The target was an ABC-type transport auxiliary lipoprotein component domain-containing protein from Nitratiruptor.

Target sequence: MRFVWLIALLMMGCAQKVYHQPYIETTAHYHTKIFIGVADVELPDYLLIDKILVQEESERFIDFALAGEPDELLTKRLIAYLRSYLGNENVLHYPWEGDKVPRCIVKLHVDAIYIHADQLVIEGYYFDKKFVVKKDLQENIQQTFDSALQNLYAMVAKDVAKRCLHKKIDAN

Starting minibinder sequence: HRWWRGMGRRELRRFKRAVQRKNMPEIEAFLEREARRRRRRGGGSPEERAREFRARLERYLDRLADREMERLEAELEAQ

Predicted starting complex, target first:
Amino acid sequence: MRFVWLIALLMMGCAQKVYHQPYIETTAHYHTKIFIGVADVELPDYLLIDKILVQEESERFIDFALAGEPDELLTKRLIAYLRSYLGNENVLHYPWEGDKVPRCIVKLHVDAIYIHADQLVIEGYYFDKKFVVKKDLQENIQQTFDSALQNLYAMVAKDVAKRCLHKKIDAN
Amino acid sequence: HRWWRGMGRRELRRFKRAVQRKNMPEIEAFLEREARRRRRRGGGSPEERAREFRARLERYLDRLADREMERLEAELEAQ
């Protein structure tokens, strides 16, 4: 009796945090075997605090946590997306061990993620190309985030194909 | 000599995230103060103000990480 009551009291003191596992996918558009390196996604430090900034008349935050280290998880998802899109198992985390020289190195910089005017906005650059992805808020932020990420990774994949599948490695 | 300078990129990010989790009440207090300060001072477009807010938050988080790293270094030297 007393022991069970103590256990119940301890459980009432625990707060549970919802962690989101992003889900994005694509189908093959190419089949290639060239080596493509994917560097860690670059994020500002404030994106590590398990919150999304809401930028309206004033700033506030909502809770949003990923199921893992944000930069590592976004990098892993990008690699998986590029492997599927390019039909290419040689899309790998960079740097790697050994002498293999990648045909291309993909470095995605995410400069900001925020909510403004009822849209989730992701801003950044890759290949010196600036991007802005906007998605209207859906029923939940998790679904909105996955849709925005889908659009971003589709943009990256198309540019990787355009830029890397025909690029010749410099011999000098 | 700062031993953490040899950390890999992922190790450093994991450290920064751990520091932020440890100090979330302080970070939340900072966010509240900055939101009040910005409303009272005004100025600039909404977009410019939002960028400035994010920049100030970044600088604060950098200082917080440095503070915790220096504290840990000092504890190791005291052993």

All structures and binding outcomes described here were predicted by computation, with no laboratory measurement behind them.

## Mutant 1

The binder mutations Arg13→Ile and Gln20→Met were together predicted to improve binding. Both lay in helix 1. Ile13 gave up a salt bridge to target Asp45 but stayed against target Leu48, while Met20 replaced a backbone hydrogen bond with packing against target Asp45 and Ile49. Nonpolar side chains plausibly suited this leucine and isoleucine patch, although neither mutation was tested alone. This mutant became the incumbent, the best design so far and the basis for further mutation.

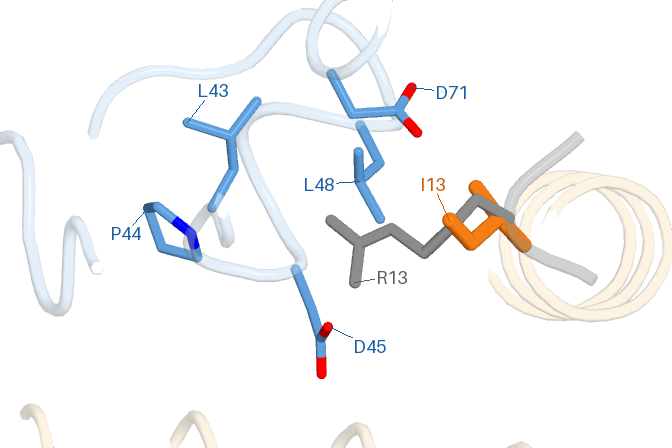
Arg13→Ile, with the old side chain in gray, the new one in orange, and target residues including Asp45, Leu48 and Asp71 in blue. These views use one predicted model apiece and draw its polar contacts as dashes; some don't hold up in repeat predictions, and the text doesn't count them.

## Mutant 2

Arg17→His in helix 1 and Asp62→Pro in helix 2 were predicted to be harmless but no improvement, so the incumbent stayed. The binder shifted, and His17 formed hydrogen bonds to target Asp50 and Glu69 in place of arginine's salt bridge to Glu69. Pro62 removed a negative charge near target Asp45. Gains and losses may have cancelled.

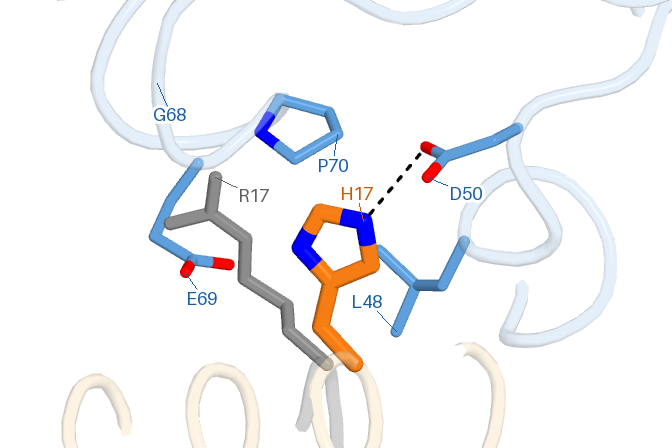
Arg17→His near target Leu48, Asp50 and Glu69, with the old binder laid onto the new pose.

## Mutant 3

With Lys16→Arg and Phe53→Tyr, the design was predicted to bind far worse. Arg16 kept the salt bridge to target Asp45 but no longer lay snugly against it. In helix 2, Tyr53 still met target Glu59 and also reached target Leu53. Other contacts were both gained and lost, leaving the size of the decline unexplained.

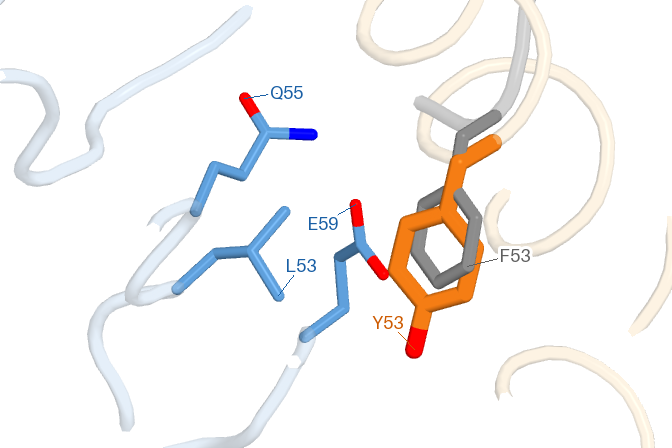
Phe53→Tyr beside target Leu53, Gln55 and Glu59.

## Mutant 4

Lys16→Ser and Glu58→Tyr were strongly disfavored by the calculation, which could not place the binder reliably. Both original residues had engaged target Asp45, Lys16 through a salt bridge and Glu58 through a hydrogen bond to its backbone. Losing the lysine's charge or introducing a bulky ring could have been responsible.

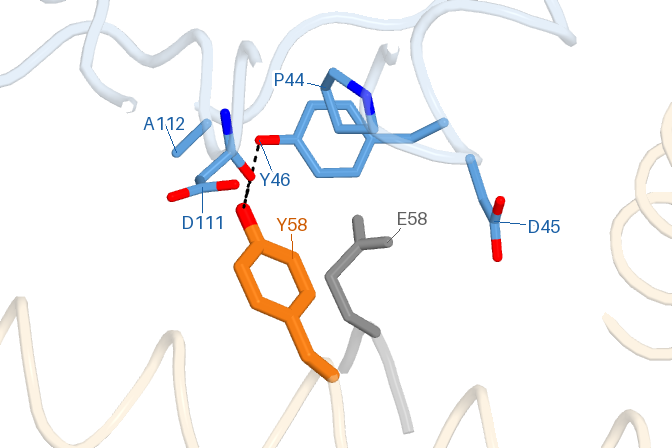
Glu58→Tyr near target Pro44, Asp45 and Tyr46.

## Mutant 5

The combination of Arg21→Ile and Ala50→Leu was superior by the score and became the incumbent. Ile21 kept contact with target Ile49, shedding both a salt bridge to target Asp50 and a likely repulsion from target Lys17. In helix 2, Leu50 preserved the backbone hydrogen bond to target Gln55 and added packing against that residue and target His116. Better nonpolar coverage at either site could explain the gain.

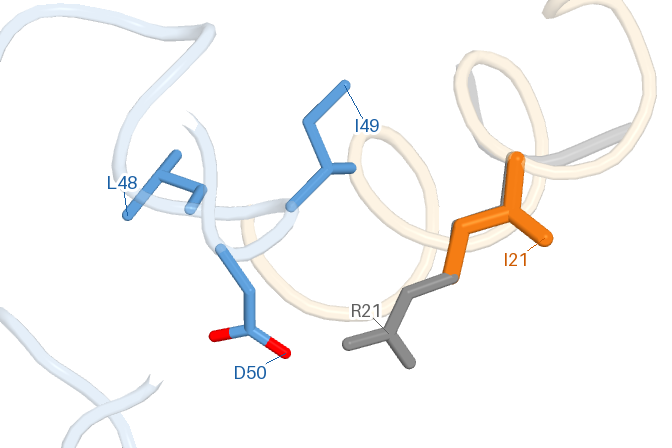
Arg21→Ile alongside target Leu48, Ile49 and Asp50.

## Mutant 6

Ile13→Arg, Phe53→Thr, Glu58→Ala and Asp62→Ala were jointly expected to help, and all were carried into the new incumbent. The restored Arg13 now formed salt bridges to target Glu69, Asp71 and Glu72 while still touching target Leu48. Thr53 maintained contact with target Glu59. The alanines removed negative charges near target Asp45, at the price of a hydrogen bond to its backbone. A better charge match to this acidic surface was a likely reason, though no single mutation could be credited.

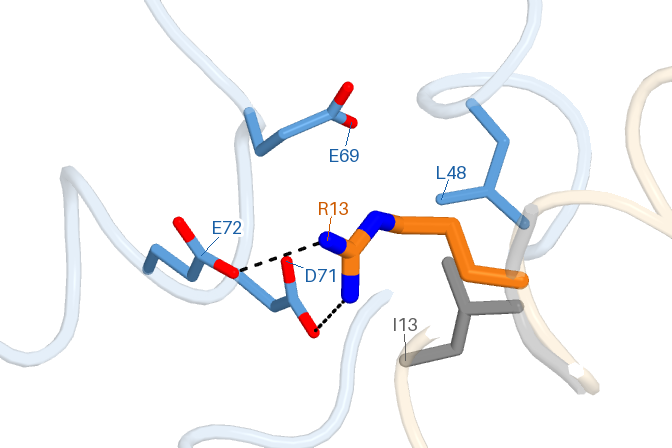
Ile13→Arg with target Leu48, Glu69, Asp71 and Glu72.

## Mutant 7

Trp3→Leu and Met20→Asp were predicted to be harmful as a pair. Binder position 3, in a loop, had no persistent contact before or after. Met20 had rested on target Asp45, Leu48 and Ile49, whereas Asp20 retained only the Ile49 packing and brought its carboxylate close to that of Asp45. Binder Lys16 also lost its salt bridge there, so position 20 seemed the likelier cause.

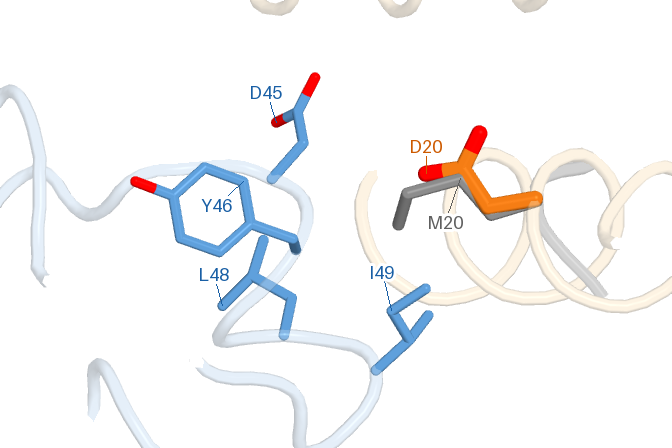
Met20→Asp beside target Asp45, Leu48 and Ile49.

## Mutant 8

A mutant carrying Arg17→Leu, Arg38→Asn, Arg39→Lys and Arg54→Trp was far inferior by the score, and its position on the target was uncertain. In the incumbent, Arg17, Arg38 and Arg54 had formed salt bridges to target Glu69, Glu59 and Glu123, respectively, and Arg39 had bonded to the backbone of target Glu57. Removing so much positive charge probably suited the acidic target poorly, and tryptophan's bulk may have contributed.

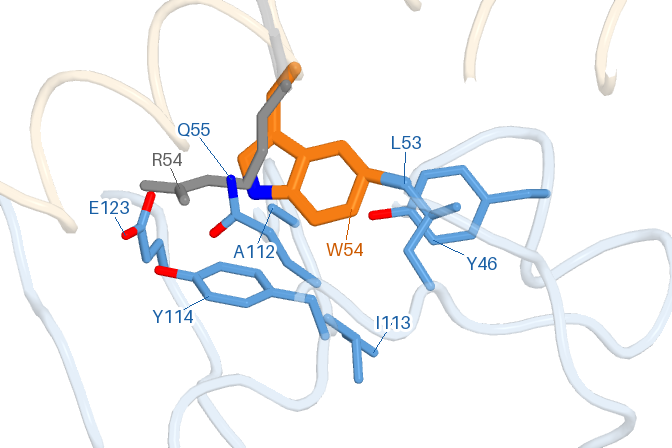
Arg54→Trp among target Leu53, Gln55, Tyr114 and Glu123.

## Mutant 9

Ile21→Thr, Leu31→Asp, Leu50→Phe and Arg54→Ile were expected to hurt severely. No dependable model of the complex emerged, so only the old contacts offered clues. Leu31, in helix 1, had lain across target Glu59, Arg60 and Phe61, where an aspartate would face an acid and an aromatic ring. Ile54 could not reproduce arginine's polar bonds, and the other mutations altered residues that had covered target Ile49 and His116.

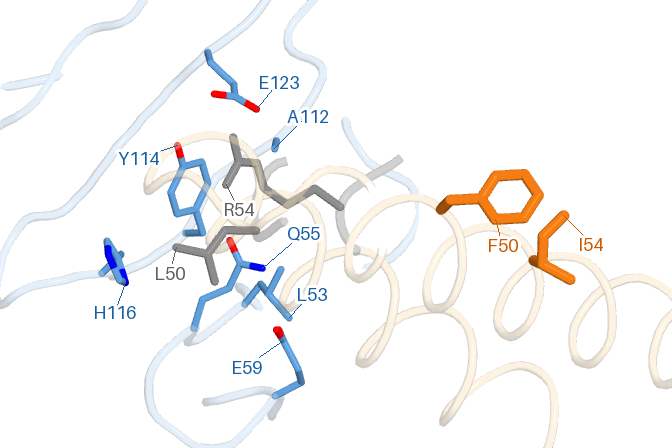
Arg54→Ile and Leu50→Phe near target Gln55, Tyr114, His116 and Glu123, with the mutant laid onto the earlier design's pose.

## Mutant 10

After Arg38→His, Leu50→Ile, Arg54→Gln and Leu61→Pro, the design was predicted to bind worse. His38 lost the salt bridge to target Glu59 and hydrogen bonds to the neighboring backbone. Gln54 bonded to target Tyr46 and Gln55 but forfeited the link to target Glu123. Ile50 still met target Gln55 and His116, without the backbone hydrogen bond. Pro61 remained against target Asp45, although proline may have strained helix 2.

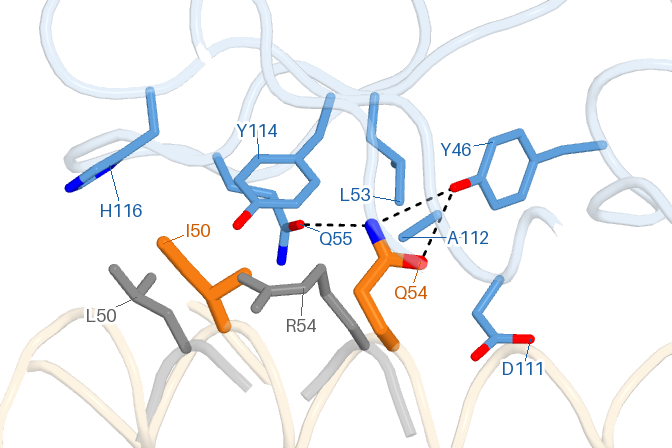
Arg54→Gln and Leu50→Ile with target Tyr46, Gln55, Tyr114 and His116.

## Mutant 11

Met20→Gln, Ile21→Arg, Leu50→Ala and Ala62→Glu were heavily disfavored by the calculation. The first three restored starting residues. Gln20 lost packing against target Asp45 and Leu48, and Ala50 fell short of target His116. Arg21 regained its salt bridge to target Asp50 but again approached target Lys17, while Glu62 made no lasting contact. The result was consistent with the nonpolar residues being valuable as a group.

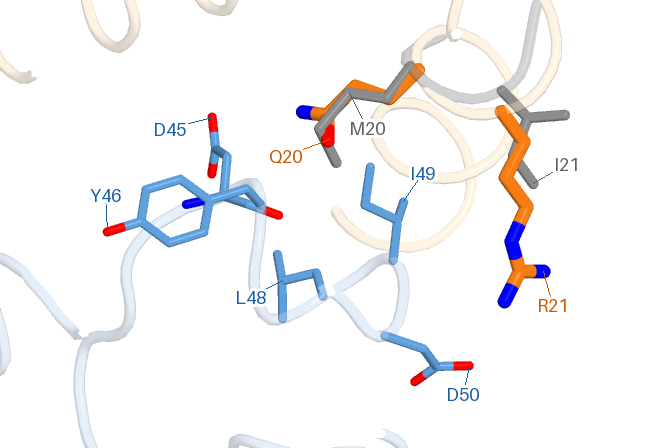
Met20→Gln and Ile21→Arg near target Asp45, Leu48, Ile49 and Asp50.

## Mutant 12

Together, Arg17→Phe, Met20→Val, Ala35→Tyr and Thr53→Gln were predicted to be very harmful, and the binding geometry was left unresolved. Phe17 could not supply the former salt bridge to target Glu69, and Val20 had less reach than methionine. Ala35 had sat against target Ser58 and Glu59, with binder Thr53 also touching the latter, so larger residues may have crowded that region.

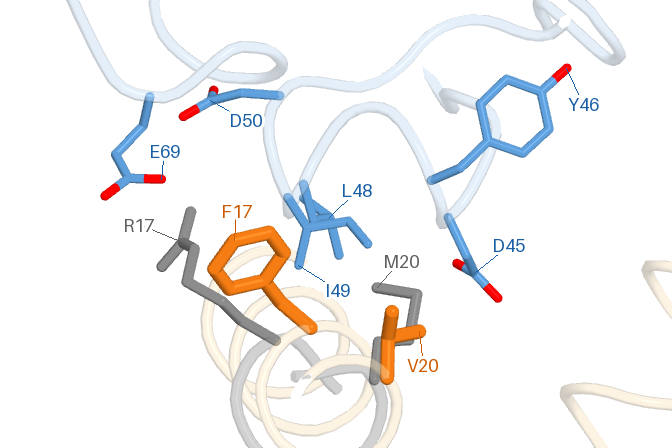
Arg17→Phe and Met20→Val near target Leu48, Ile49 and Glu69, with the mutant superimposed on the earlier design's pose.

## Mutant 13

Glu34→Asn with Leu50→Pro was inferior to the incumbent by the score. Neither residue at binder position 34 engaged the target consistently. Pro50 kept the backbone hydrogen bond to target Gln55 but lost leucine's packing against target Gln55 and His116, suggesting that the side chain mattered in addition to the backbone.

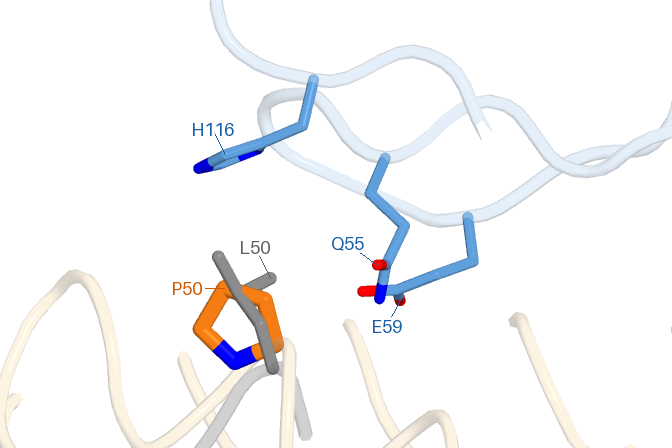
Leu50→Pro beside target Gln55, Glu59 and His116.

## Mutant 14

Arg13→Asn and Arg17→Met left predicted binding about the same and were not adopted. The salt bridges from both positions disappeared, but Asn13 hydrogen-bonded to target Asp71, and Met17 covered target Leu48 and Ile49. Meanwhile, binder Arg10 picked up salt bridges to target Glu69 and Glu72. A neighboring arginine could apparently compensate at this acidic cluster.

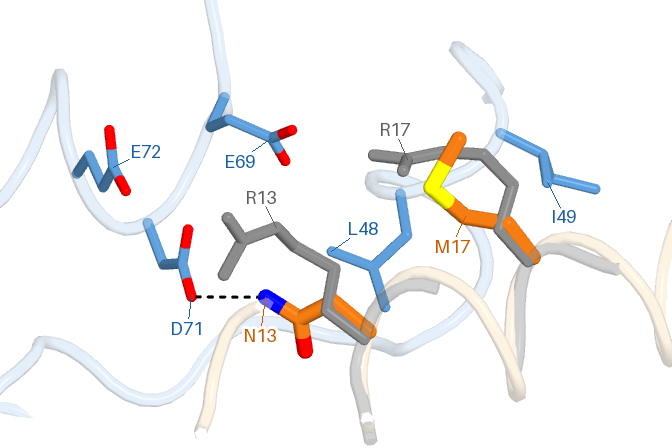
Arg13→Asn and Arg17→Met with target Leu48, Ile49, Glu69, Asp71 and Glu72.

## Mutant 15

The mutations Ile21→Val and Leu57→Met were expected to hurt. The shorter Val21 only grazed target Ile49. Leu57, in helix 2, had fitted against target Tyr46, Leu53 and Phe61, of which Met57 retained only Phe61. Both replacements were hydrophobic, so the loss probably reflected side-chain length or shape.

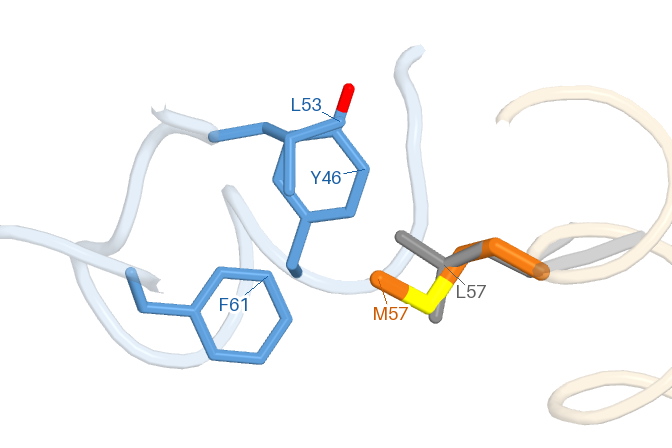
Leu57→Met among target Tyr46, Leu53 and Phe61.

## Mutant 16

The design bearing Arg39→Ala and Arg54→His was predicted to bind worse. Ala39 lost the hydrogen bond to the backbone of target Glu57. His54 still contacted target Gln55 and Tyr114 but offered target Glu123 a hydrogen bond instead of a salt bridge. Binder Leu50, Thr53 and Leu57 also lost contacts, suggesting that the shorter, largely neutral histidine seated helix 2 less well.

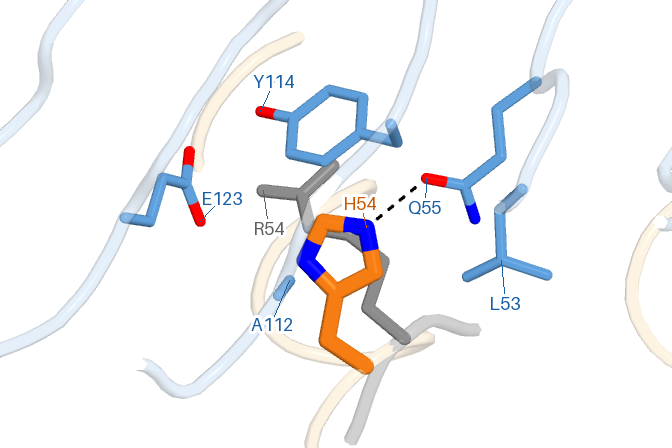
Arg54→His near target Gln55, Tyr114 and Glu123.

## Mutant 17

Arg13→Leu, Ala35→His, Leu50→Gln and Arg54→Ile were disfavored by the calculation. His35 gained a hydrogen bond to the backbone of target Glu57, and Gln50 bonded to target Gln55 and His116. Leu13 lost its predecessor's salt bridges, though binder Arg10 again partly substituted. Nothing replaced the bridge from Arg54 to target Glu123, making its loss a plausible cause.

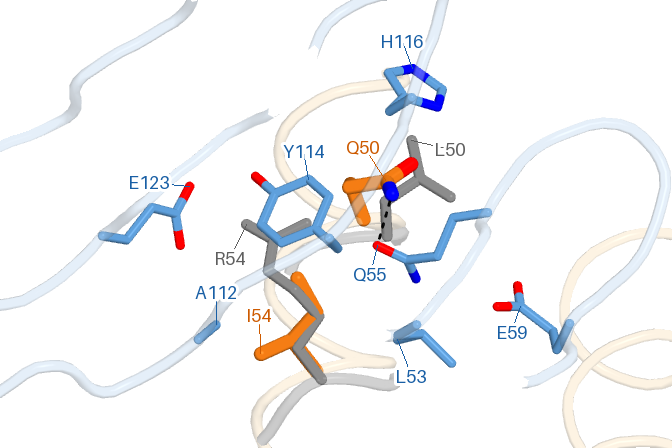
Arg54→Ile and Leu50→Gln beside target Gln55, Tyr114, His116 and Glu123.

## Mutant 18

Leu31→Gln and Arg54→Leu were predicted to be highly harmful, and the calculation found no trustworthy arrangement of the complex. Gln31 put a polar amide where leucine had met target Phe61, while Leu54 put a hydrocarbon where arginine had bonded to target Gln55, Tyr114 and Glu123. The pair may have removed an anchor from each helix at once.

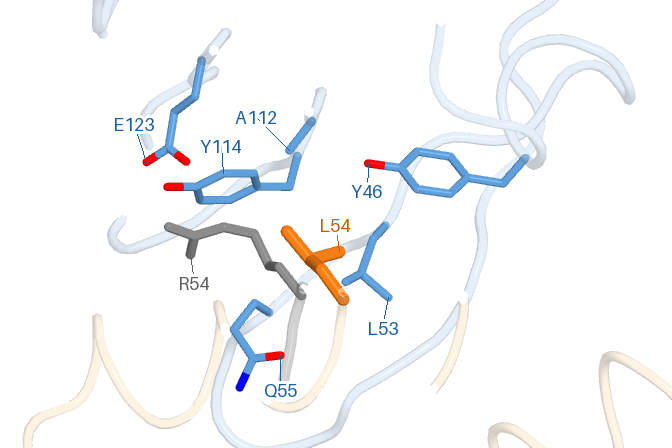
Arg54→Leu with target Leu53, Gln55, Tyr114 and Glu123.

## The resulting design and the target's preferences

Mutant 6 was the best design overall, with a confidently modelled interface and far better predicted binding than the start. It carried Gln20→Met, Arg21→Ile, Ala50→Leu, Phe53→Thr, Glu58→Ala and Asp62→Ala, position 13 having returned to arginine.

Final sequence: HRWWRGMGRRELRRFKRAVMIKNMPEIEAFLEREARRRRRRGGGSPEERLRETRARLARYLARLADREMERLEAELEAQ

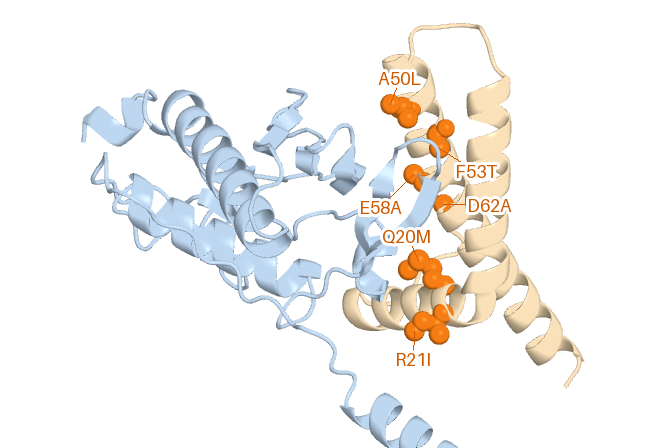
The final complex, with the target in pale blue, the binder in pale orange and side chains that differ from the start as orange spheres.

The predictions favored a binder with well-fitted nonpolar side chains: Met20 and Ile21 over the target's Leu48 and Ile49 patch, Leu31 and Leu57 around target Phe61, and Leu50 against target Gln55 and His116. Around these they favored positive charge. Every mutant that replaced binder Arg54, the partner of target Glu123, fared worse, as did those replacing Lys16 opposite target Asp45 or Arg38 opposite target Glu59. The target's Glu69, Asp71 and Glu72 cluster was more accommodating, apparently accepting binder Arg10 in place of Arg13 and Arg17. Small neutral residues suited binder positions 53, 58 and 62.

The predictions argued against acidic side chains near target Asp45, against shortening the nonpolar contact residues or making them polar, and against stripping arginines from both helices together. Because mutations were always made in groups, each preference at a single position remained an inference.